# A minibinder for the helical face of a DUF6841 protein

A tryptophan sits in the middle of this site, on a helical surface it shares with several isoleucines, with lysines and arginines around the rim. The target is a DUF6841 domain-containing protein from Leptolyngbyaceae, and the binder is a 77-residue minibinder. All structures and binding effects here come from prediction, with no laboratory measurement behind them.

Target sequence: MNDAFTNSKTIASDPLILETFQDYAEAFETLDPSVILPFYQYPAILISEQKPVKITNKIIGWAAFKIAMTRLKRRGYDHSKTESLEVRQVRDNLAIITGTVIRYKKDNSELERFDLNYTLRKVKSDWKIIVGTLLEVAEKSA

Starting binder: MKEEEEVSPASPMKEIPLDNGDNAHVVLFTLRYKENGKKKTKKVIGVFFDDPDNVQLTEKDVDKILKVLKKLKKRLK

That tryptophan is the target's W62. At the start, the binder's P9, M13, V27 and F29 lie against it, while the binder's V7, F29, L31 and F48 gather around the target's I59. Acidic binder loop residues pair with the target's K51 and R71. Each mutant is compared with the current lead, initially the starting design. Edited positions always belong to the binder.

## F48->Y

The predicted effect of F48->Y on binding is strongly unfavorable. In strand 4, the phenylalanine rests on the target's I59, I60 and A63. Tyrosine keeps I60 and A63 but loses I59. Elsewhere, the binder's M13 reaches A63, and its D53 loses a salt bridge to the target's K51. The added hydroxyl is probably hard to accommodate against such a nonpolar surface.

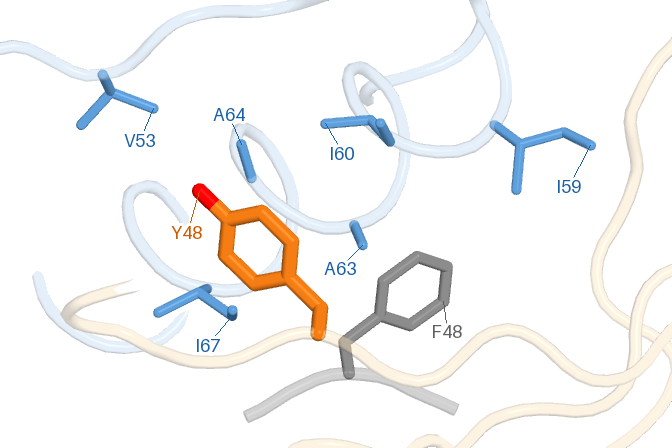
F48->Y is shown near the target's I59, I60 and A63, with the old side chain in gray, the new one in orange and target residues in blue. Here and below, any dashes link polar atoms that lie close in one sampled model; the text goes by what most predictions agree on, which may be fewer bonds.

## F29->V

Modeling suggests that F29->V greatly loosens binding relative to the current lead. From strand 3, the phenylalanine spans the target's I59 and W62. With valine the model cannot place the binder reliably, so there are no new contacts to interpret. A short side chain presumably cannot fill the space the ring occupied.

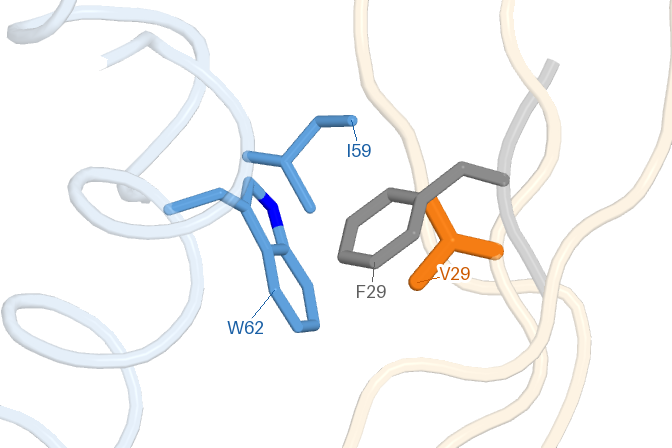
F29->V is shown with the target's I59 and W62.

## V7->E

V7->E gives a looser predicted binder than the current lead. Glutamate in strand 1 touches the target's K58 and I59, just as valine does, but forms no salt bridge with the lysine. The binder's E5 also loses its backbone hydrogen bond to K58. The cost may come from disturbing that neighbor, or from placing a charge beside an isoleucine.

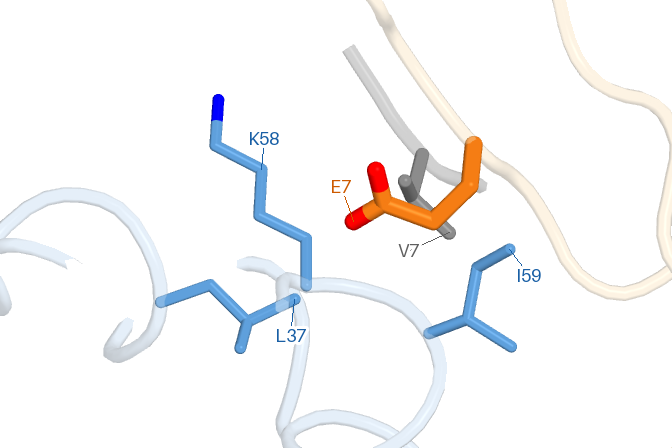
V7->E is shown with the target's L37, K58 and I59.

## L31->P

Bearing L31->P, the binder is predicted to hold the target less strongly. Leucine in strand 3 leans on the target's I59, which proline only grazes. The binder's V7 picks up the target's W62, but the E5 backbone bond to K58 disappears. Proline has less reach and no amide hydrogen, so it may compromise both the packing and the strand.

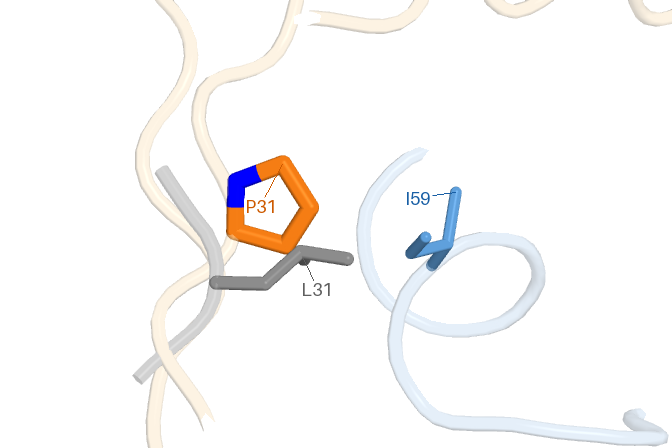
L31->P is shown beside the target's I59.

## V44->Y

With V44->Y, binding is expected to decrease. Valine in strand 4 only brushes the target's I59, and the much larger tyrosine does no better. Meanwhile the binder's L31 loses its own contact with I59. The ring may crowd its neighbors without offering the target any useful surface.

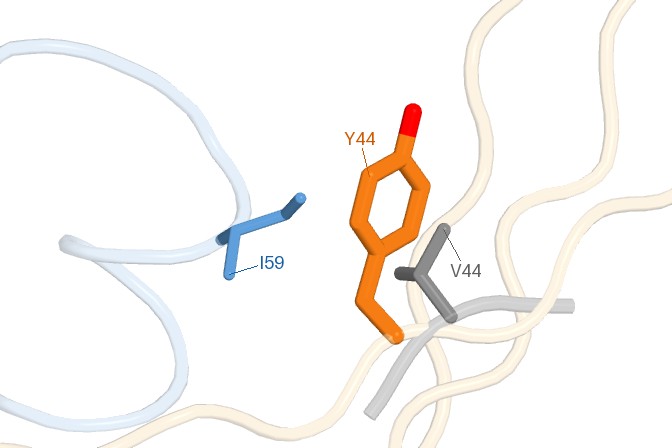
V44->Y is shown beside the target's I59.

## E5->Y

E5->Y, in the binder's N-terminal loop, favors binding in the model. Glutamate engages the target's K58 through a backbone hydrogen bond alone. Tyrosine retains that bond and also lies against the lysine. An aromatic ring is a good partner for lysine's long aliphatic stem, which plausibly explains the gain. This mutant becomes the current lead.

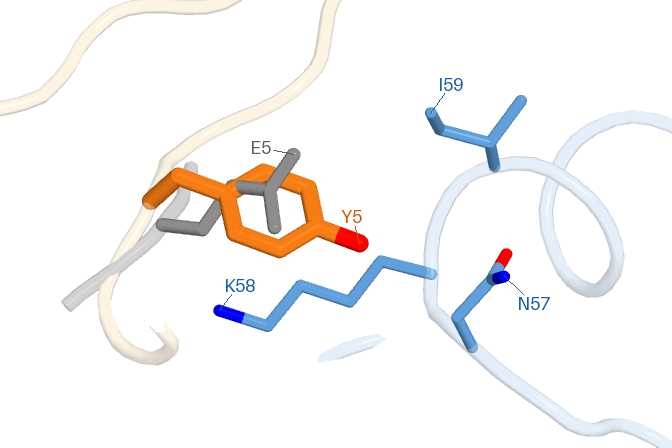
E5->Y is shown with the target's N57, K58 and I59.

## V7->I

The computed effect of V7->I on binding is strongly unfavorable. In the current lead, valine rests against the target's K58. Isoleucine keeps that contact and extends to L37, I59 and W62. The contacts do not explain the loss, and they show that touching more of the target need not mean fitting it better.

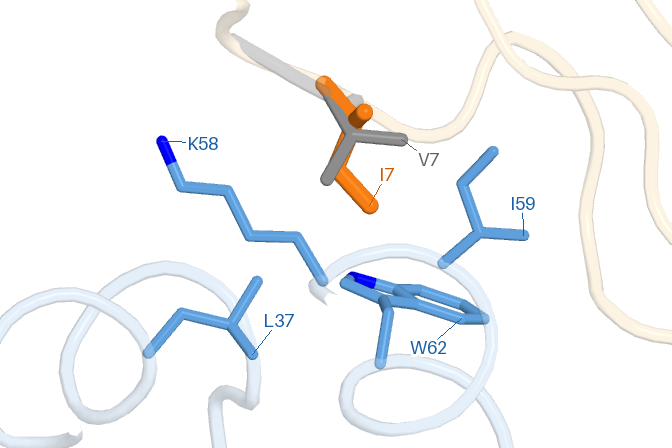
V7->I is shown with the target's L37, K58, I59 and W62.

## L31->M

The modeled complex suggests that L31->M loosens binding. Methionine is hydrophobic and should be compatible with the strand, yet like proline it makes only glancing contact with the target's I59. Together, the two mutants suggest that leucine's branched tip is what meets this isoleucine well.

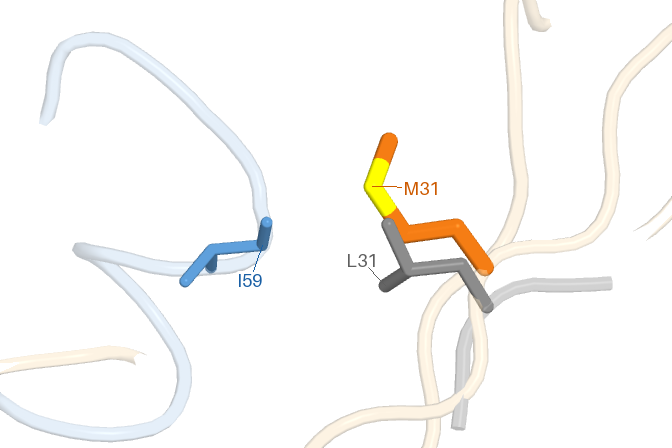
L31->M is shown beside the target's I59.

## V44->I

V44->I yields a tighter predicted binder than the current lead. Valine here has no persistent contact with the target, whereas isoleucine settles against I59. One extra carbon appears to close the gap while preserving the beta branching that suits a strand, without the bulk of tyrosine. The edit is kept alongside E5->Y.

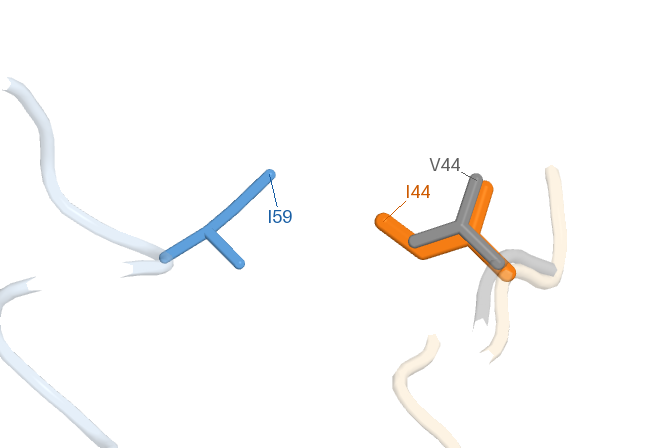
V44->I is shown beside the target's I59.

## H25->W

Carrying H25->W, the binder is predicted to grip the target more strongly. Both side chains reach from strand 3 to the target's I67, so the partner is unchanged. The indole is broader and more hydrophobic than the imidazole, and probably covers the isoleucine more fully. The current lead now carries E5->Y + H25->W + V44->I.

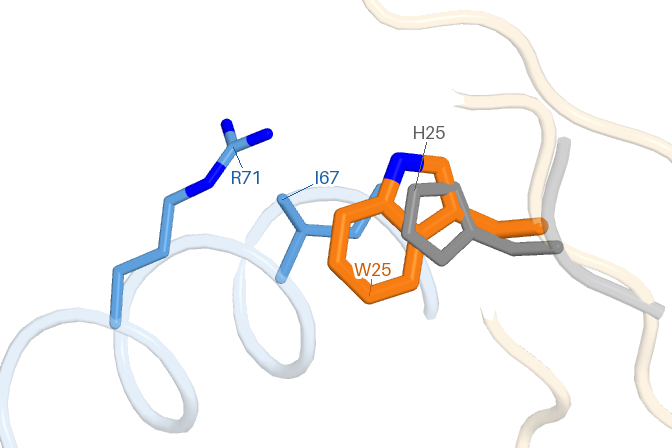
H25->W is shown with the target's I67 and R71.

## D51->Y

Once D51->Y is introduced, binding is expected to fall below that of the current lead. The loop aspartate forms a salt bridge with the target's K51, while tyrosine finds no lasting partner. Although a ring pairs well with the target's K58, this lysine seems better served by a complementary charge.

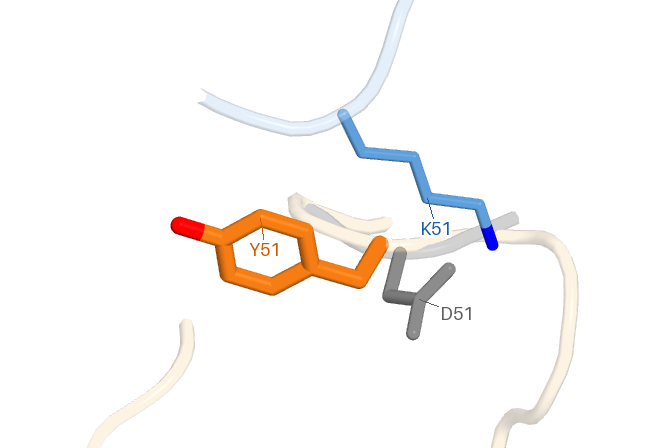
D51->Y is shown near the target's K51.

## M13->G

M13->G strongly disfavors binding in the prediction. The loop methionine lies across the target's K66 and I67, and glycine makes no stable contact. The binder's W25 gains the target's K66 and T70, and its V7 gains I59, but its Y5 stops packing against K58 and its D51 loses the bridge to K51. Removing the side chain and freeing the loop may unsettle the whole interface.

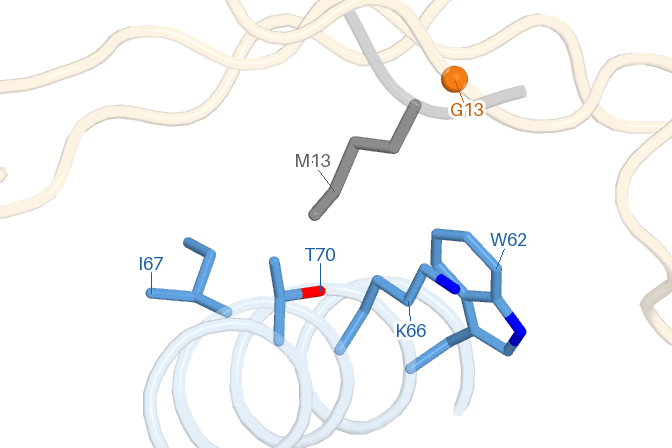
M13->G is shown with the target's W62, K66, I67 and T70.

## N23->D

The predicted effect of N23->D on binding is essentially nil. Asparagine in strand 3 just skims the target's R71, and aspartate forms a salt bridge with it. The binder's D50 already pairs with that arginine, so another acid may add little once the cost of shedding water is paid. The edit is not carried forward.

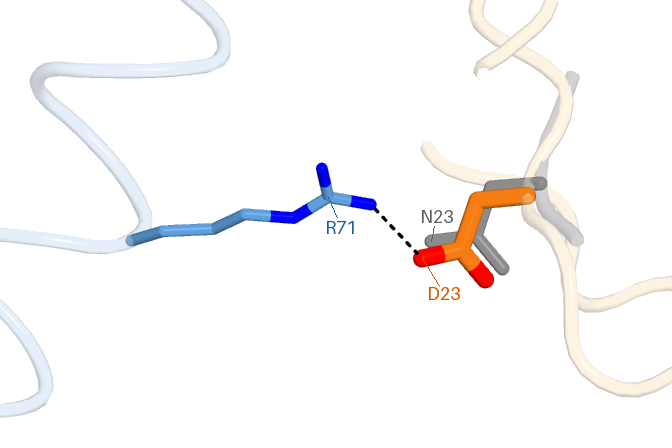
N23->D is shown near the target's R71.

## Y5->R

Modeling suggests that Y5->R loosens binding relative to the current lead. Tyrosine by now lies against both K58 and I59 of the target, besides making its backbone bond to K58. Arginine loses that bond and hardly meets the lysine, although the binder's V7 gains I59. Losing the ring and bringing like charges together are both plausible causes.

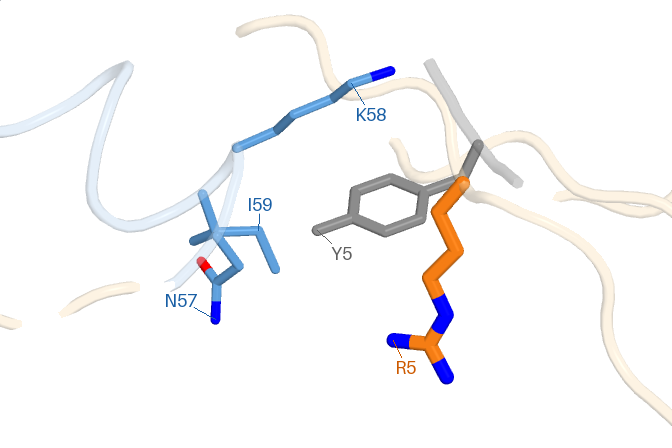
Y5->R is shown with the target's N57, K58 and I59.

## V7->Y

V7->Y makes a looser predicted binder than the current lead. Tyrosine adds the target's I59 and W62 to valine's contact with K58, while the binder's L31 loses I59. Every replacement tried here is larger than valine and fares worse, which hints at limited room. Size cannot be the whole explanation, since isoleucine costs more than tyrosine.

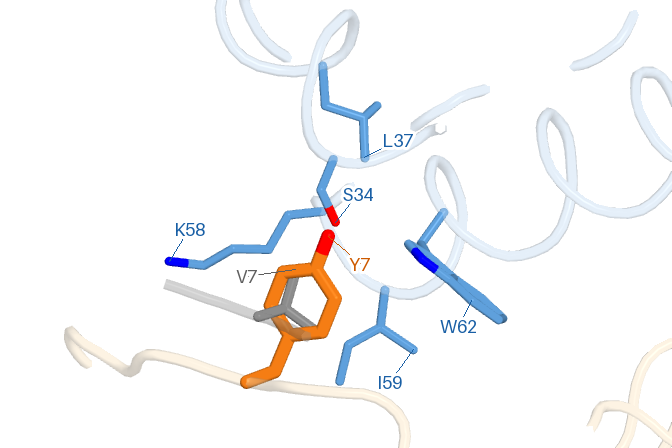
V7->Y is shown with the target's S34, L37, K58, I59 and W62.

## E15->Y

With E15->Y, the binder is predicted to bind much less strongly. In the current lead, this strand 2 glutamate forms a salt bridge with the target's R74. Tyrosine makes no consistent contact, and a new one between the binder's M13 and the target's A63 does not compensate. The charge pair probably secures this edge of the interface.

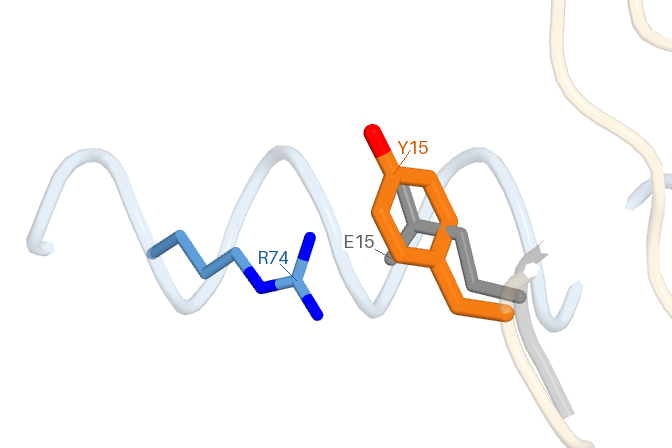
E15->Y is shown near the target's R74.

## F48->L

For F48->L, binding is expected to decrease sharply. Leucine touches the target's I60 and A63, as phenylalanine does in the current lead. The losses lie elsewhere: the binder's V27 leaves W62, and its E15 and D53 lose their salt bridges to R74 and K51. With tyrosine also faring poorly, the flat, wholly nonpolar ring seems to help seat the entire binder.

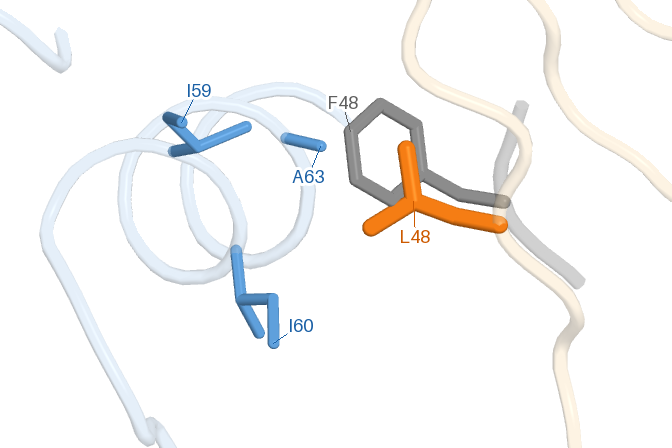
F48->L is shown with the target's I59, I60 and A63.

## The resulting design

The best design carries E5->Y + H25->W + V44->I. It is predicted to bind far better than the starting design, and its interface is modeled with confidence.

Final binder: MKEEYEVSPASPMKEIPLDNGDNAWVVLFTLRYKENGKKKTKKIIGVFFDDPDNVQLTEKDVDKILKVLKKLKKRLK

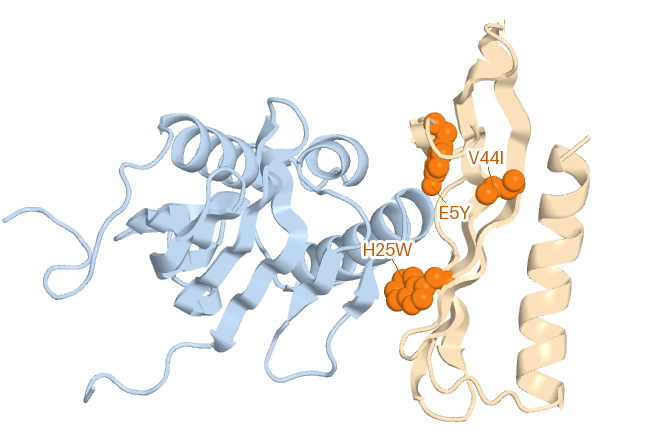
The whole final complex is shown with the target in pale blue, the binder in pale orange and the side chains that differ from the start as orange spheres.

## What this target wants from a binder

The predictions favor a closely fitted hydrophobic surface over the target's I59, I60, W62, A63 and I67. On the binder, that means phenylalanines at 29 and 48, leucine at 31 and isoleucine at 44, with methionine at 13 and tryptophan at 25 covering I67. The binder's P9 and V27 also rest on W62, though neither was varied. At the target's K58, the favored arrangement is a tyrosine at binder position 5 that retains the backbone hydrogen bond, with a small valine at 7.

Around the basic rim, the predictions favor keeping the binder's E15 opposite R74 and its D51 opposite K51. Its D50 and D53 also form salt bridges but were not tested, and an extra acid at 23 brings no predicted gain.

They argue against shrinking the side chains at 13, 29 or 48, adding a hydroxyl at 48, enlarging 7, putting proline or methionine at 31, or placing arginine at 5. Tyrosine is likewise disfavored at 15, 44 and 51. Added bulk pays off in these models only at particular positions, where it appears to improve the fit without displacing existing contacts.